The target was a VOC domain-containing protein from Pseudomonadota.

Target sequence: MHHILAAALCGAAPAAWLGGSVEAQAQTPSAPAAASRGAVIGAAVHVADLSKSLKFYRDALGMRVMAQFNPPSSADKSRPDTVLNFGNGPADTMLMLLGDREAGGPRKIEHGFGFARVVLRLPNLALVNESLRAHGFPAGEIKGAHGTVTLMMLTDPDGYTVEIIQG

Starting minibinder: MARFPSDPDASDFTKMLDALRYIEAGGPLPNVSSKPLDDGEDYVEVRLRDSDGDPWTLIVPADLVRR

A model of the two together, with the target as the first chain:
Amino acid sequence: MHHILAAALCGAAPAAWLGGSVEAQAQTPSAPAAASRGAVIGAAVHVADLSKSLKFYRDALGMRVMAQFNPPSSADKSRPDTVLNFGNGPADTMLMLLGDREAGGPRKIEHGFGFARVVLRLPNLALVNESLRAHGFPAGEIKGAHGTVTLMMLTDPDGYTVEIIQG
Amino acid sequence: MARFPSDPDASDFTKMLDALRYIEAGGPLPNVSSKPLDDGEDYVEVRLRDSDGDPWTLIVPADLVRR
């Protein structure tokens, strides 16, 4: 199983090609940047009420709408898909809120064991709690001992768990 | 009529990413109009076609399409 990768890499290349390239780039002892190893680019969840979800993610948590759209085959254009991130750049990881556009209306969202939570990083959880209260949502319980990760768990309007890590 | 590159068999998510890449890269956008979303930010409605010629309407922040 691990042998497949080695055999494919060394076949027909000129003798100096791989060695010269790799040596020039291999001098930094620090961990490689996230972009050099790939990325998780997003996640998508169905939402029952986009307005309520936007009040939670956009208004209370400070996420930015990067796009809102209906696919060409959408049966109900009043329930678009919405793409959120924190607007730090066009390549930022995305949370997509999917409208259930089935002709019979939105399906009941059920939560099983398999999917656990979305994890976000925000710089000041006390300020997040002030914003949650200001927008009509319960504050989270801020957890973490001195020297550990500070975090809290929230529940979004559809019952998804959202873990906020301070950083 | 602006057409963005896309794989006809791709999911809606992948096609949406291709549309956003096209917009971000400054591709021609002949049909752009203002579209408020009740958050005080400026948005525009962008109309594009995918590689099959199917119409897509996207609402994006105005600063994504401004230079």
């Amino acid at each position: 199983m691990h042998h497949i990768l080695a055999a494919a890499l060394c076949g027909a290349a000129p003798a100096a090609w791989l060695g010269g390239s790799v040596e020039a780039q291999a001098q930094t002892p620090s961990a490689p940047a996230a972009a050099s190893r790939g990325a998780v680019i997003g996640a998508a969840v169905h939402v029952a009420d986009l307005s309520k979800s936007l009040k939670f993610y956009r208004d209370a948590l400070g996420m930015r709408v990067m796009a809102q759209f209906n696919p060409p085959s959408s049966a109900d254009k009043s329930r678009p898909d919405t793409v959120l991130n924190f607007g730090n750049g066009p390549a930022d990881t995305m949370l997509m809120l999917l409208g259930d556009r089935e002709a019979g209306g939105p399906r009941k969202i059920e939560h099983g064991f398999g999917f656990a939570r979305v994890v976000l990083r925000l710089p000041n959880l006390a300020l997040v709690n002030e914003s949650l209260r200001a927008h009509g949502f319960p504050a989270g319980e801020i957890k973490g001992a001195h020297g550990t990760v500070t975090l809290m768990m929230l529940t979004d309007p559809d019952g998804y768990t959202v873990e906020i890590i301070q950083g | 009529m602006a057409r963005f590159p896309s794989d006809p068999d791709a999911s809606d998510f992948t096609k949406m990413l291709d549309a956003l890449r096209y917009i971000e890269a400054g591709g021609p956008l002949p049909n752009v109009s203002s579209k408020p979303l009740d958050d005080g930010e400026d948005y525009v409605e962008v109309r594009l076609r995918d590689s099959d010629g199917d119409p897509w309407t996207l609402i994006v922040p105005a600063d994504l399409v401004r230079r």

Nothing was measured in a lab: every structure and outcome here was computed.

The first candidate changed the binder's Pro61 to Ala. The proline, in the third strand, rested against the target's Arg64 and Met66. The substitution was predicted to render the binder less potent, and the starting sequence remained the working design. No reliable bound arrangement emerged, suggesting that the ring's shape or rigidity mattered.

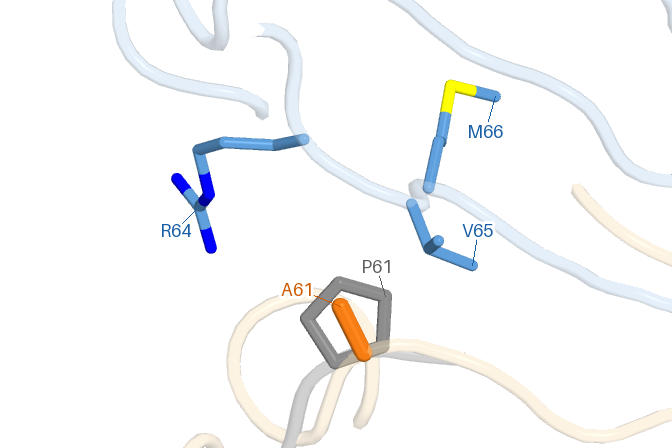
Pro61 to Ala near the target's Arg64 and Met66, with the old side chain gray, the new one orange and target residues blue. These views use one predicted model apiece and draw its polar contacts as dashes; the text goes by what most predictions agree on, which may be fewer bonds.

Next came Phe13 to Met and Leu17 to Tyr, in the first helix. Phe13 touched the target's Ile41 and Met96, and Leu17 its Met94. With both substitutions present, predicted binding appeared unaffected, and neither was kept. Met13 held only Met96, while Tyr17 reached Ile41 as well as Met94, so the pair may simply have redistributed the hydrophobic contact.

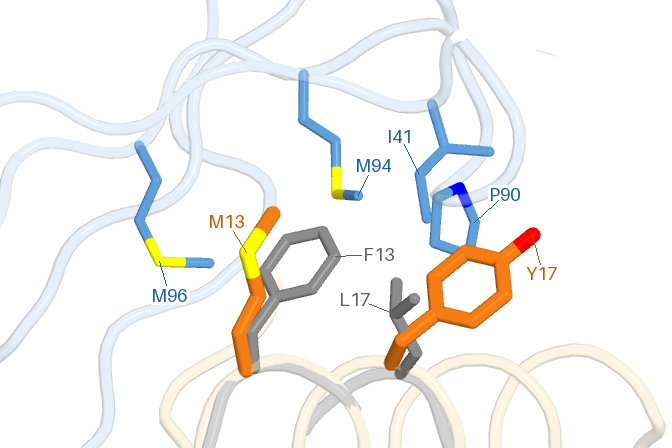
Phe13 to Met and Leu17 to Tyr, with the target's Ile41, Met94 and Met96.

Pro61 to Asp revisited the residue lying against the target's Arg64 and Met66. It weakened the modelled interaction and was dropped. Aspartate might have paired with the arginine, but the binder could not be placed with confidence, again pointing to a need for the proline.

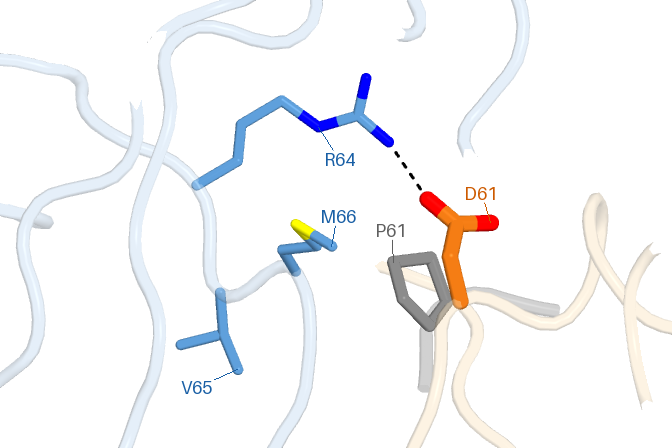
Pro61 to Asp beside the target's Arg64, Val65 and Met66.

The following candidate combined Asp12 to Trp, Leu37 to Gln and Val60 to Ile. Asp12 met the target's Pro71 and Val60 its Ala67, while Leu37, in a loop, only grazed its Arg58, Val65 and Gln68. The computed verdict was detrimental, and the set was discarded. Without a dependable complex, no single substitution could be blamed.

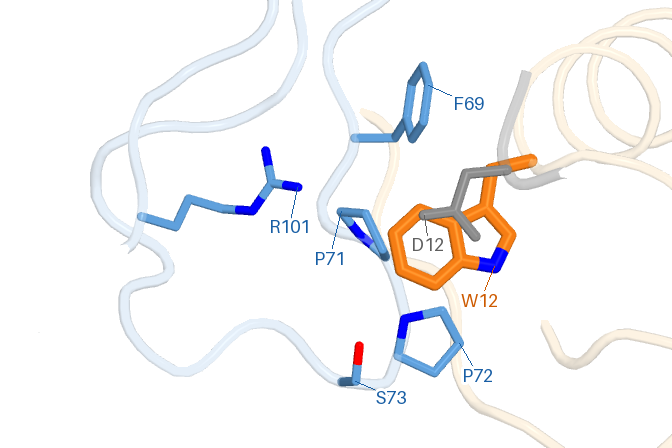
Asp12 to Trp near the target's Phe69, Pro71 and Pro72.

Phe13 to Leu, Leu37 to Ile and Glu41 to Trp were tried together. Phe13 lay on the target's Ile41 and Met96, Leu37 sat at the interface's edge, and Glu41 formed a salt bridge with the target's Arg64. The predicted outcome was a loss of affinity, so none was kept. Tryptophan could not have preserved that charge pair, but the binder's placement was too uncertain to identify a cause.

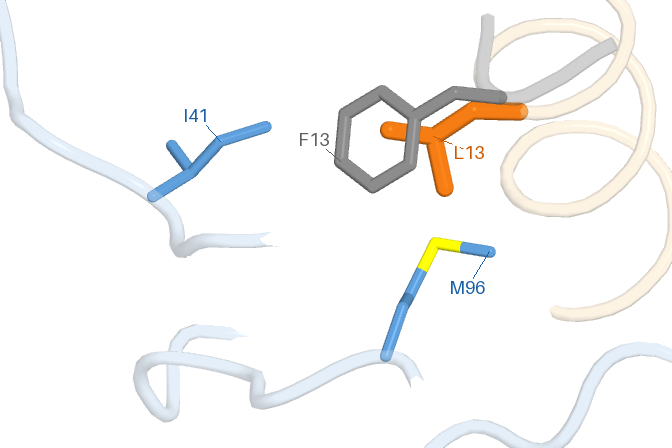
Phe13 to Leu with the target's Ile41 and Met96.

Met16 to Gly came paired with Asp39 to Asn. The helical Met16 touched the target's Phe69 and Val83, and Asp39, in a loop, made a salt bridge with its Arg58. The pair was predicted to make the binder more potent and entered the working design. Gly16 only brushed Phe69, and Asn39 stayed against Arg58 without the charge pairing. The binder's Phe13 traded the target's Ile41 for Leu98, its Tyr43 hydrogen-bonded to the target's Val65 backbone, and its Trp56 reached the target's Asn70, though its Glu41 let go of Arg64. The binder may have settled into a better fit, with neither substitution individually creditable.

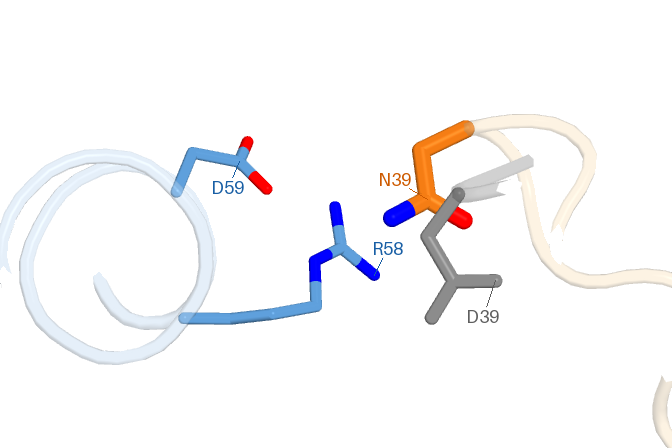
Asp39 to Asn beside the target's Arg58 and Asp59.

Leu17 to Val and Asp54 to Gly trimmed residues touching the target's Met94 and Pro72, respectively. In their presence, modelled binding looked unchanged, and they were left behind. Val17 still reached Met94. Gly54 nearly lost Pro72, but the binder's Pro55 moved against it, perhaps compensating.

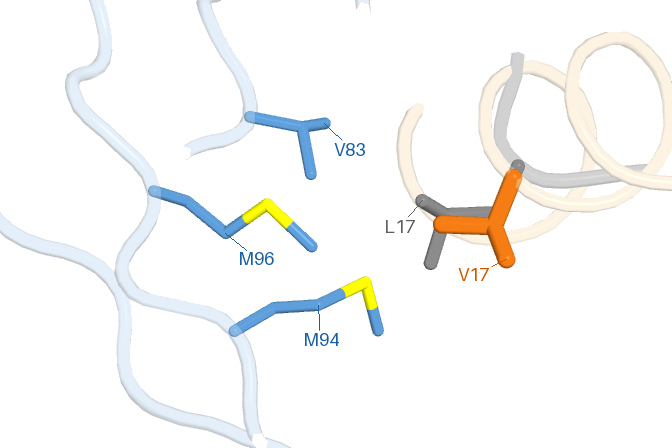
Leu17 to Val near the target's Val83, Met94 and Met96.

Met1 to Leu altered the binder's first residue, which had no lasting contact with the target. It strengthened the predicted interaction and joined the working design. Leucine made no lasting contact either, so the interface did not explain the gain.

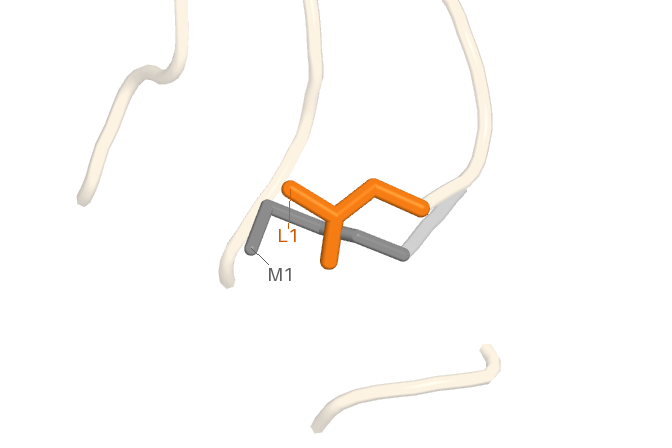
Met1 to Leu, with no target residue close enough to draw.

Thr14 to Asp changed a first-helix residue that also lacked a steady partner on the target. The computed effect was detrimental, and threonine stayed. Asp14 found no partner either, leaving the loss unexplained by contacts.

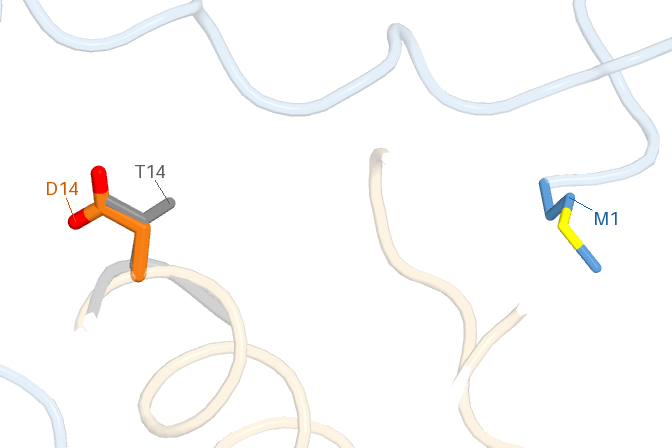
The binder's Thr14 to Asp, with the target's Met1.

Ile59 to Val shortened a third-strand residue whose backbone hydrogen-bonded to that of the target's Gln68. The prediction was no change in affinity, and isoleucine was retained. Valine made the same bond, as might be expected when two strand-friendly side chains support a main-chain contact.

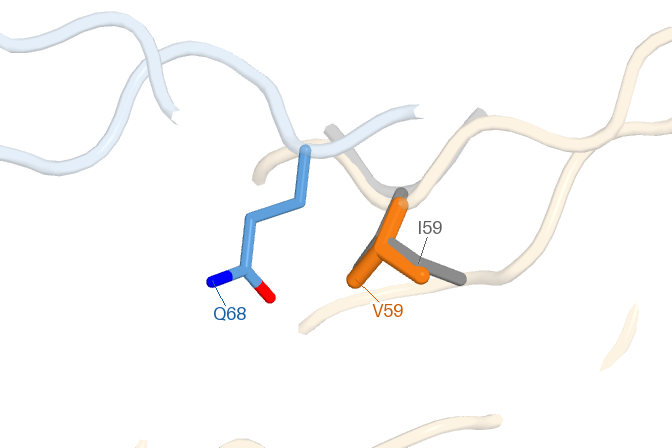
Ile59 to Val beside the target's Gln68.

Another candidate joined Asp12 to Glu, Pro55 to Trp and Val60 to Glu. The original residues touched the target's Pro71, Pro72 (lightly) and Ala67, respectively. The trio was predicted to render the binder far less potent and was rejected. Glu12 kept Pro71 and added a hydrogen bond to the target's Ser73, but Trp55 merely skimmed its Asn70 to Pro72 loop, and Glu60 hardly met its Met66 and Ala67. The binder's Phe13 slipped from the target's Phe69 and Leu98 back to Ile41, and its Trp56 lost Asn70. A charge facing the small, nonpolar Ala67 was a plausible culprit, though never tested alone.

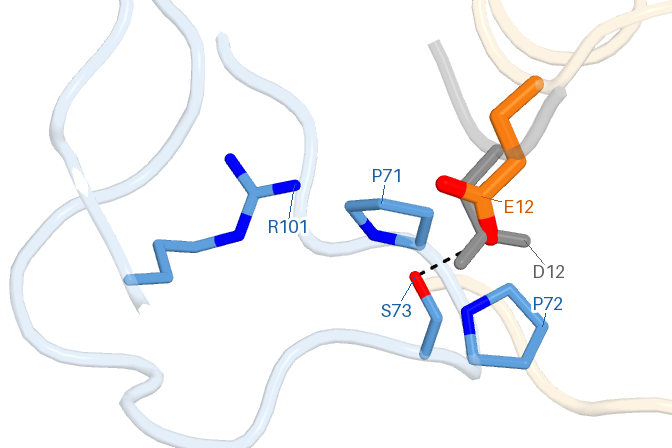
Asp12 to Glu near the target's Pro71, Pro72 and Ser73.

Asp12 to Arg reversed the charge next to the target's Pro71. Predicted binding appeared unaffected, so aspartate remained. Arg12 kept Pro71, formed salt bridges with the target's Asp81 and Asp100, and hydrogen-bonded to the Asp100 backbone. However, the binder shifted: its Ile59 gained packing against the target's Gln68, while its Phe13, Trp56 and Val60 lost the target's Leu98, Asn70 and Ala67, respectively. Gains and losses seemingly cancelled.

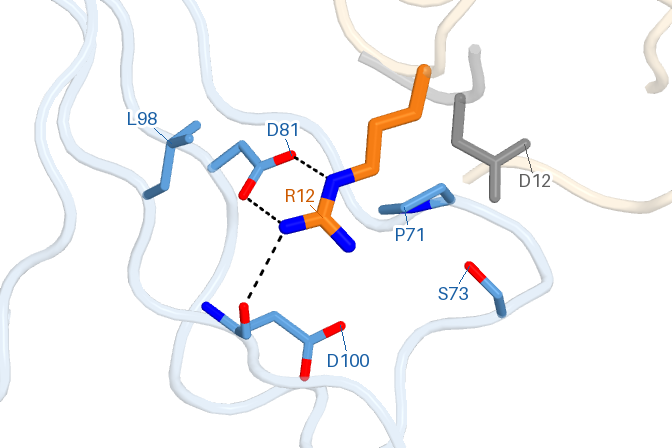
Asp12 to Arg with the target's Pro71, Asp81 and Asp100.

Pro61 to Phe put an aromatic ring where proline met the target's Arg64 and Met66. It greatly weakened the modelled interaction and was discarded. Phe61 touched both residues and added a backbone hydrogen bond to Met66, and the binder's Glu41 regained its salt bridge with Arg64. Yet the binder's Asp63 lost its own bridge to Arg64, and its Val60 left the target's Ala67. With small, charged and bulky replacements all faring worse, proline's constrained backbone probably helped align this stretch.

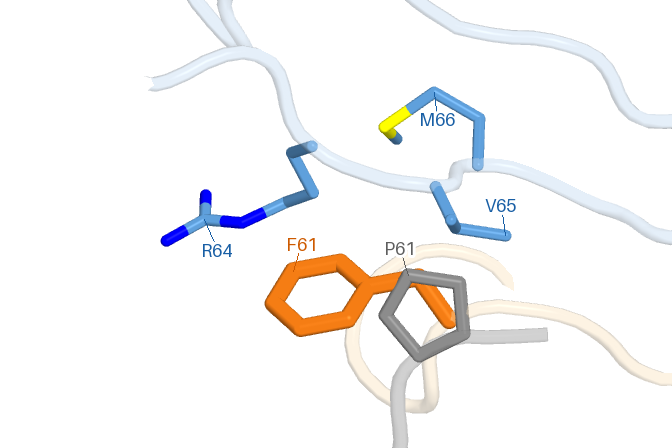
Pro61 to Phe against the target's Arg64 and Met66.

Phe13 to Leu was then tried alone. By now the phenylalanine contacted the target's Phe69, Asp81, Met96 and Leu98. The computed verdict was beneficial, and leucine entered the working design. It kept the three hydrophobic partners and shed Asp81, while the binder's Trp56 gained contact with Phe69. Leucine may have fitted this nonpolar patch more neatly. Its earlier poor showing had come with two other substitutions and a different background.

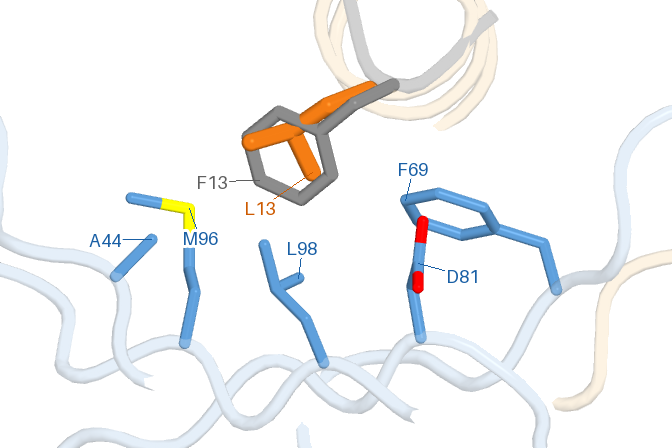
Phe13 to Leu among the target's Phe69, Asp81, Met96 and Leu98.

Asp63 to Lys changed a loop residue that formed a salt bridge with the target's Arg64. The predicted outcome was a loss of affinity, and aspartate stayed. Lysine brought two positive charges together, and their repulsion likely loosened this end: the binder's Pro61 lost Arg64 and its Leu64 lost the target's Met66. A new backbone hydrogen bond between the binder's Thr57 and the target's Asn70 did not make up for it.

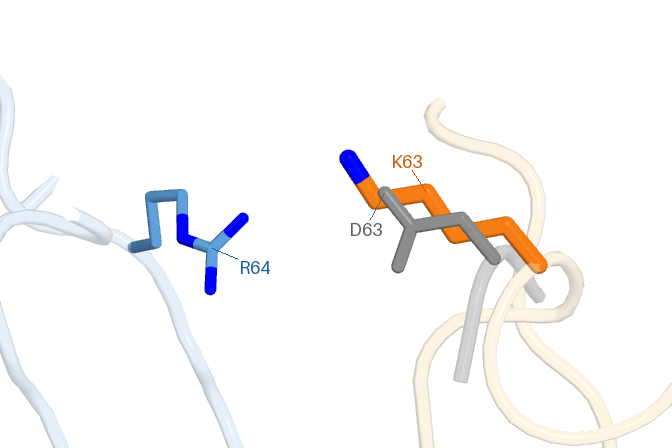
Asp63 to Lys beside the target's Arg64.

Leu29 to Thr, Leu37 to Gln and Tyr43 to His arrived together. Leu29 had no steady target contact, Leu37 touched the target's Val65, and Tyr43, in the second strand, both leaned on Val65 and hydrogen-bonded to its backbone. The set was predicted to make the binder more potent and became part of the working design. Thr29 still had no steady partner, and His43 preserved tyrosine's contacts. Gln37 kept Val65 and added hydrogen bonds to the target's Arg58 and Gln68. The binder's Asn39 also hydrogen-bonded to the target's Asp59, and its Leu20 reached the target's Met66. This polar network was a likely contributor, although Gln37 was never isolated and had appeared in an earlier losing set.

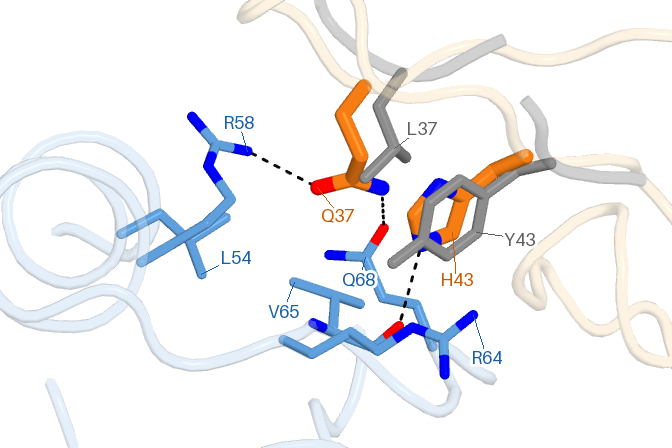
Leu37 to Gln and Tyr43 to His near the target's Arg58, Val65 and Gln68.

Asn39 to Lys replaced the residue touching the target's Arg58 and hydrogen-bonded to its Asp59. In its presence, predicted binding appeared diminished, so asparagine was retained. Lys39 touched Asp59 without a salt bridge, and the binder's Gln37 lost all three partners, although its Glu41 paired with the target's Arg64 again. A long, positive side chain near Arg58 probably disrupted the network.

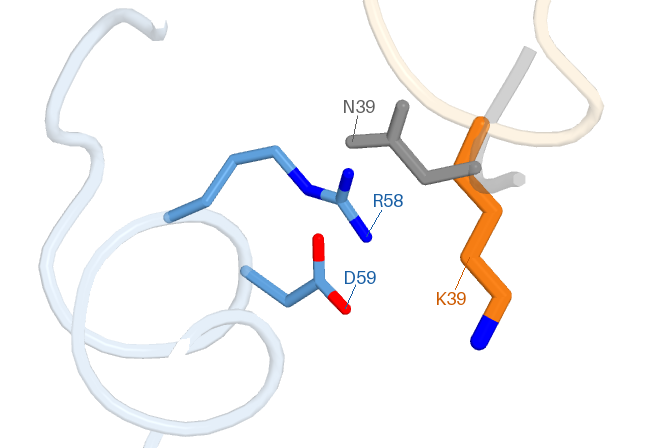
Asn39 to Lys beside the target's Arg58 and Asp59.

The best design carried Met1 to Leu, Phe13 to Leu, Met16 to Gly, Leu29 to Thr, Leu37 to Gln, Asp39 to Asn and Tyr43 to His. Its predicted binding was far better than the starting design's, with a confidently modelled interface.

Final sequence: LARFPSDPDASDLTKGLDALRYIEAGGPTPNVSSKPQDNGEDHVEVRLRDSDGDPWTLIVPADLVRR

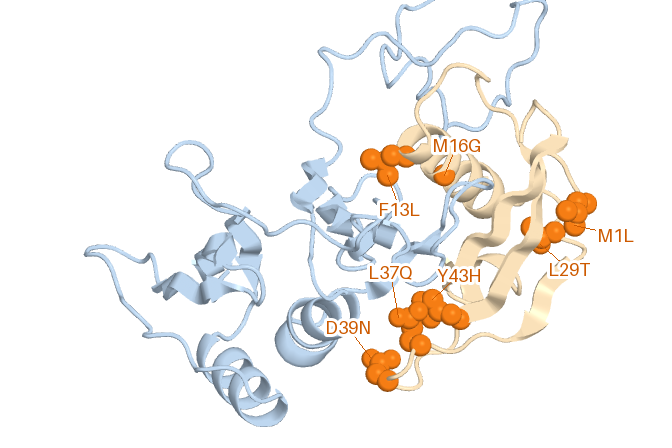
The final complex, with the target pale blue, the binder pale orange and substituted side chains as orange spheres.

Against this target, the predictions favored hydrophobic side chains on the binder's first helix: Leu13 against the target's Phe69, Met96 and Leu98, Leu17 against its Met94 and Met96, and Leu20 against its Met66 and Ala67. The binder's third strand supplied Trp56 and Leu58 around the target's Phe69, a backbone bond from Ile59 to its Gln68, a small nonpolar Val60 over its Ala67, and Pro61 against its Arg64 and Met66.

Around that core, the predictions favored neutral hydrogen-bonding residues, with the binder's Gln37, Asn39 and His43 engaging the target's Arg58, Asp59, Gln68 and Val65 backbone. The binder's acidic Asp38 and Asp63 paired with the target's Arg58 and Arg64. They disfavored replacing the binder's Pro61, putting lysine at its positions 39 or 63, aspartate at 14 and, less certainly, a charge at 60. Extra salt bridges offered no predicted benefit when existing packing was lost along the way.